Side-chain replacements in a minibinder against a MarR family regulator

The target was a MarR family transcriptional regulator from Sphingomonadaceae.

Target sequence: MQPTRYLITPLMEGFEWFDDGLQSSLKAAGWAPVTRSESMVIMHVLTGTNRPADIARALRLSRQAVHSTIDGLVEAGFFARVDDPEDGRIKILVLAERGMAMHNDANAIVDGLVAELEARIGKRRVRALREAFEMDWGSPPVVPVKR

Starting binder, 66 residues: QNLFIPKDPEKGLKFFKRQAKALQNRIEKIEKEGGSEEEKRNYPYAKEFLLENLVMIKYLEERLKQ

Structure prediction before any mutation:
């Protein structure tokens, strides 16, 4: 039986396994590597933040740096700017041609990585992991240290 | 199916609804008024992305009712 504190390292290694597989597979599919700034902007747009000002706040970057990164992504065809339906003076980011193509490839790759993990450790264990992460863990408590 | 399922379904629902509306408005504008060469090139991808947003909205609405 492993000590309970051993859980943090396996979680990190599990994430790295998926990330390594995703990045290697995207490269093999012909996607050029993106910069860290580009990657973080893409991830934010995909996960619930598509106003440039909100992205700048989340990344703790200047608005100028974020706009420069976005301009490059728009020029490269990853994003398009469209009017925010809640405020017509604001533009939000949506996926465009290359962004949609990359998104579709990434989804297919992750499906394949999950299938490979299922083949290696069994569907039951993968389902248990998914179910655990899908539960509401709540906020972490402050754990006192006894002296 | 989806790489990025939000952990906060209410916040995610707001996000996907806003994005879907923006995409619908853009699609309708292109259909009604035409578009630039860039807009026409991206039109099929905007429709595809809208569909993905609508699927996610349905999923999140069902999750919130449980």
């Amino acid at each position: 039986m492993q000590p309970t504190r051993y859980l943090i390292t396996p979680l990190m290694e599990g994430f790295e396994w998926f990330d390594d597989g995703l990045q290697s597979s995207l490269k093999a599919a012909g996607w050029a590597p993106v910069t860290r700034s580009e990657s973080m902007v893409i991830m934010h747009v995909l996960t619930g933040t598509n106003r440039p000002a909100d992205i700048a706040r989340a990344l703790r970057l200047s608005r100028q740096a974020v706009h420069s990164t976005i301009d490059g992504l728009v020029e490269a065809g990853f994003f398009a700017r469209v009017d925010d339906p809640e405020d017509g003076r604001i533009k939000i980011l949506v996926l465009a041609e290359r962004g949609m193509a990359m998104h579709n490839d990434a989804n297919a790759i992750v499906d394949g990585l999950v299938a490979e993990l299922e083949a290696r450790i069994g569907k039951r264990r993968v389902r248990a992991l998914r179910e655990a992460f899908e539960m509401d863990w709540g906020s972490p408590p402050v754990v006192p240290v006894k002296r | 199916q989806n790489l990025f399922i939000p952990k906060d379904p209410e916040k995610g629902l707001k996000f996907f609804k806003r994005q879907a509306k923006a995409l619908q408005n853009r699609i309708e504008k292109i259909e009604k008024e035409g578009g630039s060469e860039e807009e026409k090139r991206n039109y099929p991808y905007a429709k595809e992305f809208l569909l993905e947003n609508l699927v996610m909205i349905k999923y999140l609405e069902e999750r919130l009712k449980q």

All structures and outcomes below were predicted by computation, and none was tested experimentally.

In simulations of the complex, the Q19E/A22V mutant was predicted to bind far less favorably than the starting sequence. In the binder's first helix, Q19 had hydrogen-bonded to target N50 and packed against V94, while A22 lay against target P85 and I92. The mutant could not be placed reliably on the target. A buried negative charge or crowding by valine may have been responsible, and the starting sequence remained the parent.

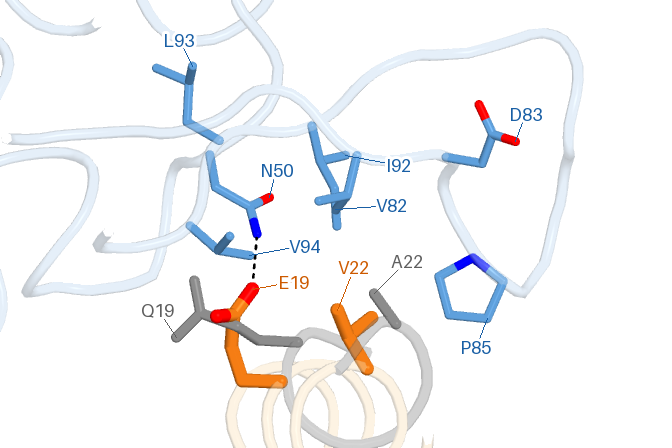
Q19E/A22V near target N50, P85, I92 and V94, with old side chains in gray, new ones in orange and target residues in blue. Each close-up shows one of several predicted models, with close polar atoms joined by dashes; the text counts only contacts that most of the models share.

The binder bearing A22E/N42M was predicted to stick to the target less well than the parent sequence. N42, in the second helix, had touched target A96 and hydrogen-bonded to the backbone of E97. Methionine cannot donate that bond, and glutamate put a charge where A22 had met nonpolar side chains. Either could explain why no dependable binding mode emerged, and neither was kept.

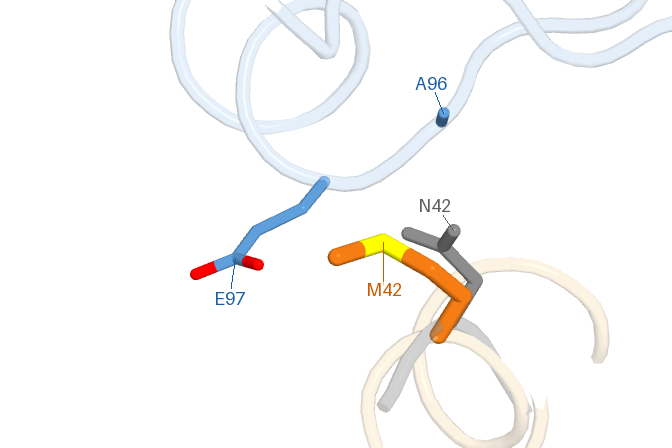
N42M beside target A96 and E97, with the mutant laid onto the earlier pose.

The binder was next altered by L23E/R63S, and its predicted grip loosened. L23, in the first helix, had packed against target V94, whereas R63, late in the second, only grazed target E134. The mutant's position was uncertain. Charging a hydrophobic contact seemed the likelier cause, although the replacements were not separated.

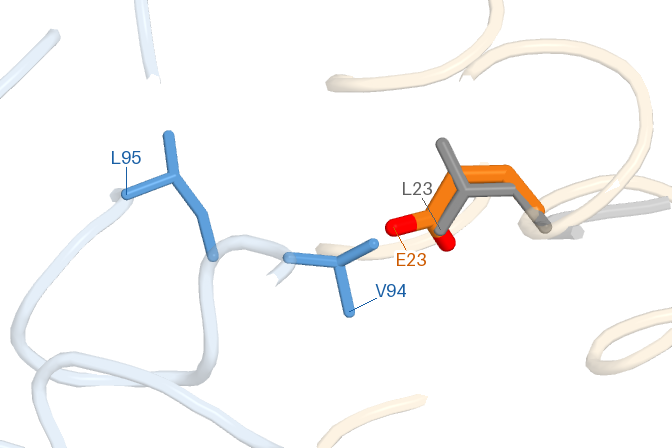
L23E beside target V94 and L95.

With F15V/Q19R, predicted binding rose. In the first helix, V15 kept only G48 of the target's G48, T49 and N50 loop that phenylalanine had covered. R19 exchanged the hydrogen bond to target N50 for one to the backbone of V45 and packed against I92 and V94. Binder F16 also gained contact with target T47, and binder R18 formed a salt bridge with target D84. Arginine's reach may have helped, as may the smaller valine. Both entered the parent sequence.

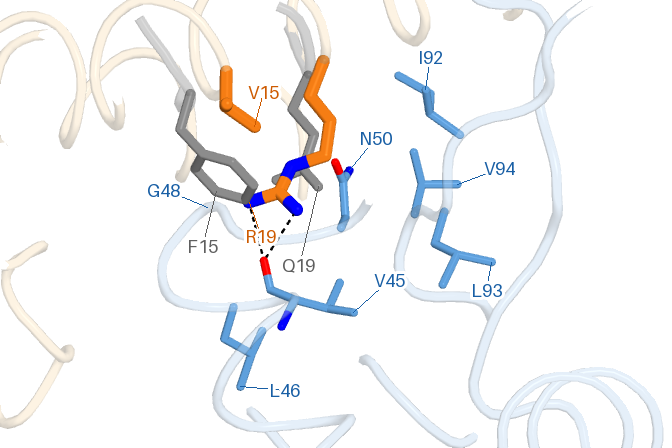
F15V/Q19R with target V45, G48, N50, I92 and V94.

When R19K/E52S was made, predicted recognition of the target deteriorated sharply, and the complex became poorly defined. Lysine kept the charge of R19 but lacked the guanidinium group available for bonding to the target V45 backbone. Serine was probably too short to replace E52, which had hydrogen-bonded to target H103 from the second helix. The loss could not be assigned to either alone.

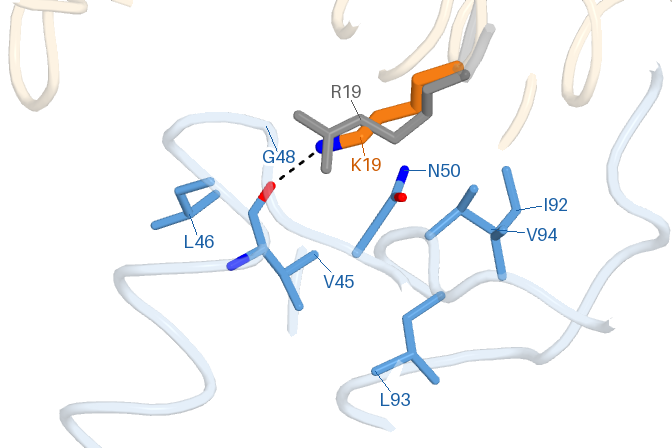
R19K with target V45, I92 and V94.

The L3Q mutant was predicted to bind more favorably than the parent sequence. L3, in the binder's N-terminal loop, had only brushed target H103 and N107. Q3 packed against target N107 and V110, hydrogen-bonded to D111, and bonded through its own backbone to N107. Binder F4 lost contact with target T47, and binder R63 lost a bond to the target E134 backbone. An amide apparently suited this partly polar helical surface, and L3Q was carried forward.

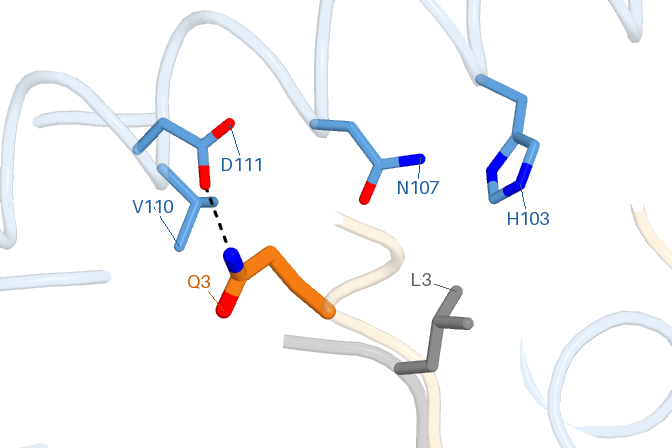
L3Q with target H103, N107, V110 and D111.

The binder bearing F49L was predicted to adhere less well than the parent sequence. Leucine, in the second helix, met the same target residues as phenylalanine: V94, L95 and M100. However, binder E48 and E52 lost their hydrogen bonds to target N104 and H103, and binder A22 left target I92. New bonds from binder R19 to target N50 and binder Y45 to target E97 did not compensate. The larger ring may have held the helix in a better position.

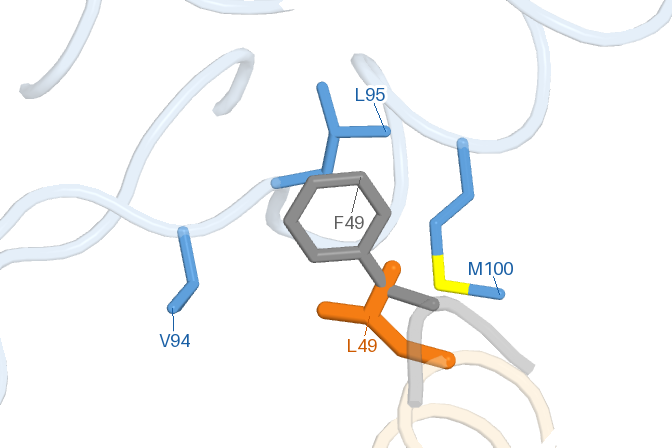
F49L against target V94, L95 and M100.

The replacement E48V greatly loosened the predicted grip. E48, in the second helix, had lain along target M100 and hydrogen-bonded to N104. Valine could not form that bond and scarcely reached M100. The site appeared to need length and a polar tip, so glutamate was retained.

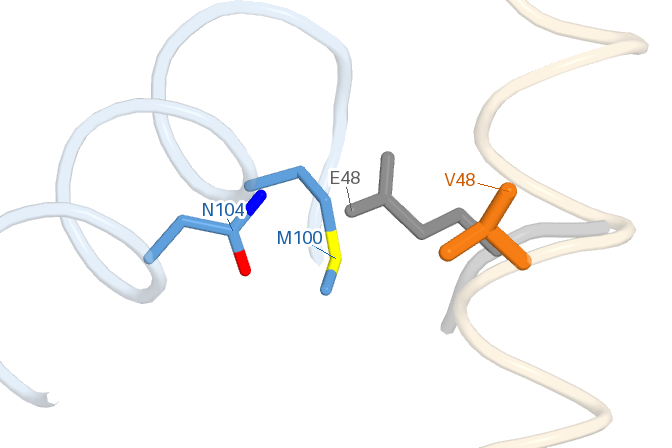
E48V with target M100 and N104.

Predicted binding dropped with R18T. In the parent's first helix, R18 had packed along target D84, P85 and E86 and formed a salt bridge with E86, despite lying near the positive target R51. Threonine kept only P85, although binder V15 gained contact with target N50. Reaching the acidic loop was probably worth more than relieving the repulsion.

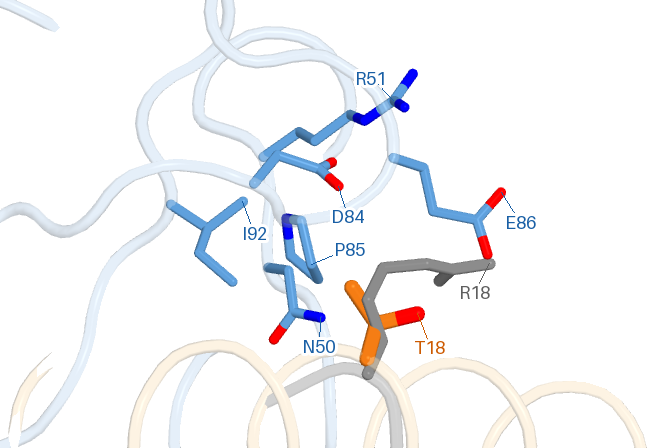
R18T with target R51, D84, P85 and E86.

After Q3D was introduced, predicted recognition deteriorated. Aspartate held no stable contact, giving up those of glutamine with target N107, V110 and D111. The neighboring binder F4 also came away from target M43, L46 and H103. A shorter side chain, possibly repelled by D111, seemed to release this part of the binder's loop.

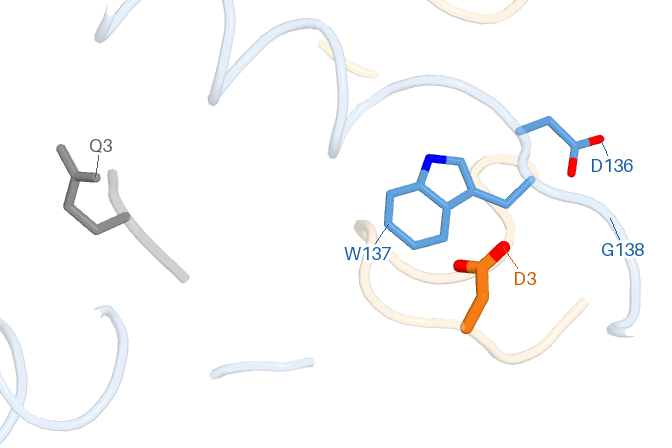
Q3D with target D136, W137 and G138, with the old binder laid onto the new pose.

In simulations, the R18Q/E52Y mutant was predicted to bind less favorably than the parent sequence. Q18 hydrogen-bonded to target D84 and packed against P85 and I92, but could not keep the salt bridge to E86. Y52 still touched target H103 and added contact with L46, trading its hydrogen bond to H103 for one to the L46 backbone. The result agreed with a preference for arginine at position 18, although tyrosine may have contributed.

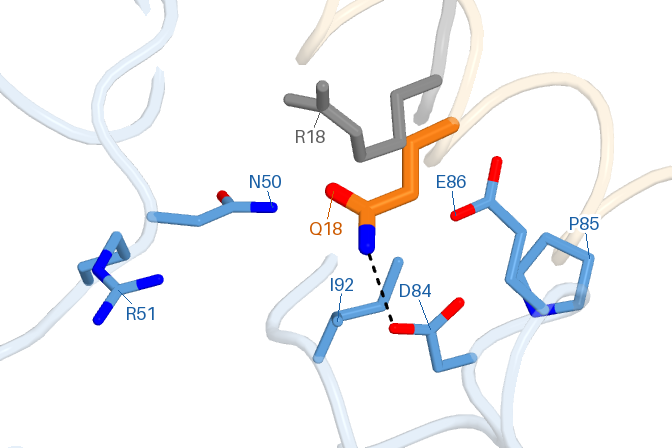
R18Q with target D84, P85, E86 and I92.

The binder bearing V15D was predicted to stick far better than the parent sequence. Aspartate kept valine's contact with target G48 and added a hydrogen bond from its own backbone to target N50. Binder R18 gained a bond to target N50 and packing against R51 and I92. The first helix may have settled more closely against these loops. The contacts did not fully explain so large a gain, since the backbone bond needed no carboxylate and D15 lay near the like-charged target D54. V15D joined the parent sequence.

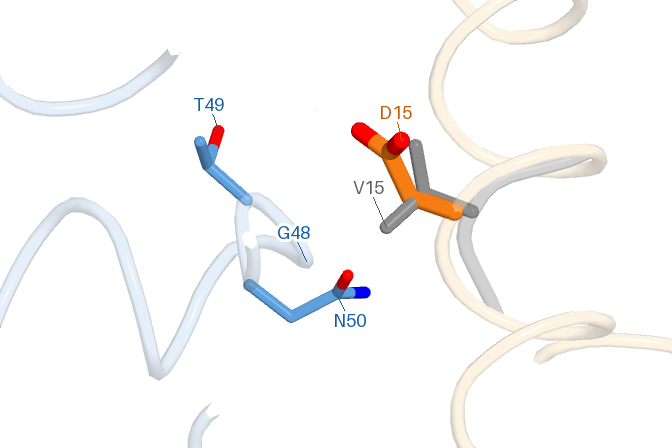
V15D with target G48, T49 and N50.

The binder was then altered by I5D, which greatly weakened its predicted hold. I5, in the N-terminal loop, had made only marginal contact with target T47, yet the mutant had no reliable placement. So small a contact did not account for this. Isoleucine may instead have supported the shape of the loop.

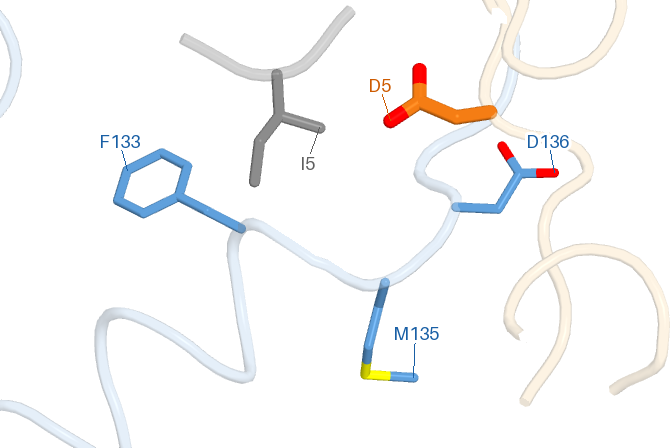
I5D with target F133, M135 and D136, with the mutant laid onto the earlier pose.

With F49R/E52L, predicted binding fell steeply, and no trustworthy complex was obtained. Arginine brought a charge to the hydrophobic patch of target V94, L95 and M100 where F49 had sat. Leucine removed the group with which E52 had hydrogen-bonded to target H103. Either could have unseated the second helix.

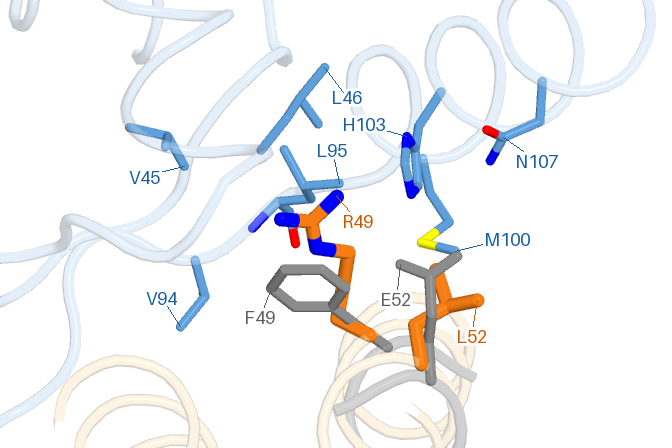
F49R/E52L with target V94, L95, M100 and H103, with the mutant laid onto the earlier pose.

When K11F was made, predicted recognition deteriorated markedly. Both side chains, early in the first helix, only skimmed target T49. Further along, binder R18 lost its hydrogen bond to target N50, and binder R19 lost contact with target G48. The ring may have shifted the helix, but its own contacts offered no explanation.

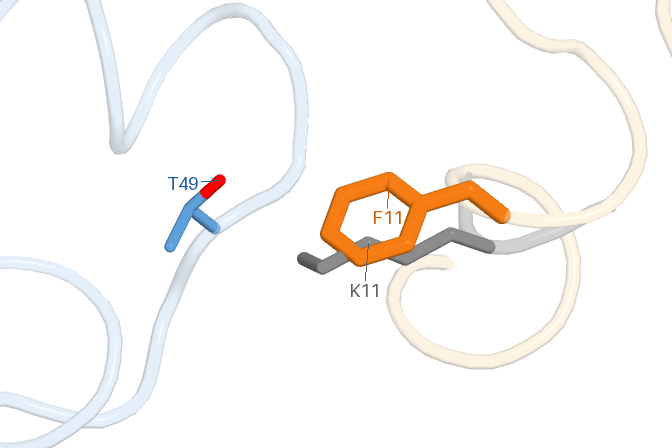
K11F beside target T49.

The E48D/F49Y mutant was computed to bind less favorably than the parent sequence. Y49 kept the contacts with target V94, L95 and M100, but D48 lost the bond to target N104 and hardly touched M100. Binder N42 also lost its bond to the target E97 backbone and binder Y45 left target M100, while binder Q3 added packing against target D111. As with valine, a shorter residue at position 48 probably fell short of its partners, though the tyrosine's share was unknown.

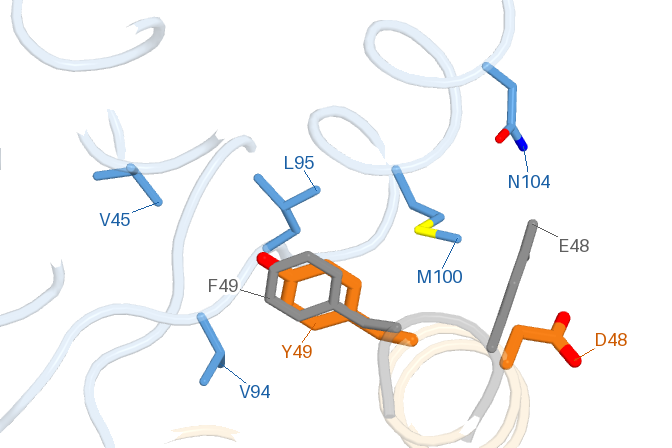
E48D/F49Y with target V94, L95, M100 and N104.

The binder bearing P6I/R41L was predicted to stick less well than the parent sequence. Isoleucine lost the faint contact of loop residue P6 with target T47, while L41, like arginine, only grazed target E97 from the second helix. Binder R19 gained a bond to the target L93 backbone, but binder Q3 lost its hold on target N107 and V110. Proline may have stiffened the loop, although its replacement was not tested alone.

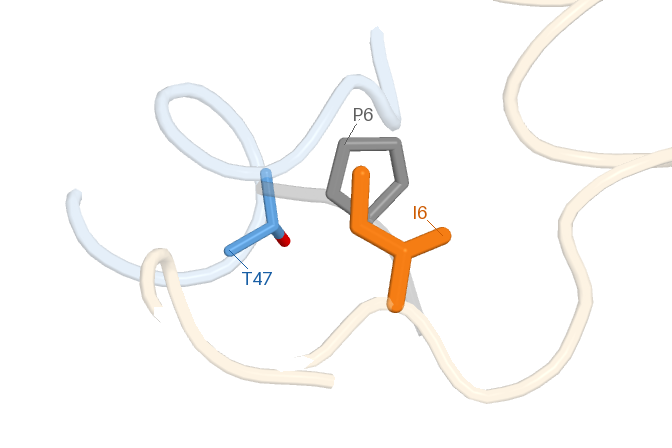
P6I beside target T47.

The best design overall carried L3Q/F15D/Q19R. It was predicted to bind far better than the starting sequence, with a confidently modelled interface.

Final sequence: QNQFIPKDPEKGLKDFKRRAKALQNRIEKIEKEGGSEEEKRNYPYAKEFLLENLVMIKYLEERLKQ

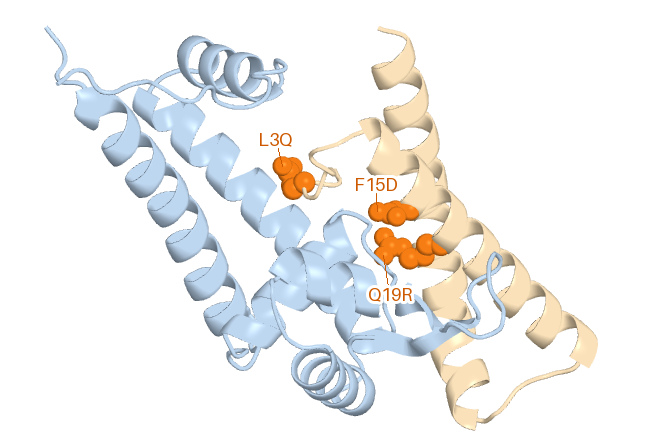
The final complex, with the target in pale blue, the binder in pale orange and side chains that differ from the start as orange spheres.

The predictions favored a hydrophobic center surrounded by long polar side chains. Binder F49 covered target V94, L95 and M100, flanked by L23 and Y45, while the small A22 fitted against target P85 and I92. On the first helix, they favored aspartate at position 15 beside target G48 and N50, arginine at 18 for the loop carrying target E86, and, with less direct support, arginine at 19 for the target V45 backbone. On the second, they favored glutamate at 48 to reach target N104. The bonds from binder N42 and E52 to target E97 and H103 also seemed worth keeping, though neither residue was replaced alone. In the N-terminal loop, glutamine at 3 suited target N107 and D111, and the adjacent binder F4 packed against target M43, L46 and H103.

The predictions disfavored shorter side chains at binder positions 18 and 48, leucine at 49, and aspartate at 3 or 5. Charges at 22, 23 or 49 fared poorly, although only in double mutants. Binder I5 and K11, and possibly P6, were best left unchanged despite making little contact with the target.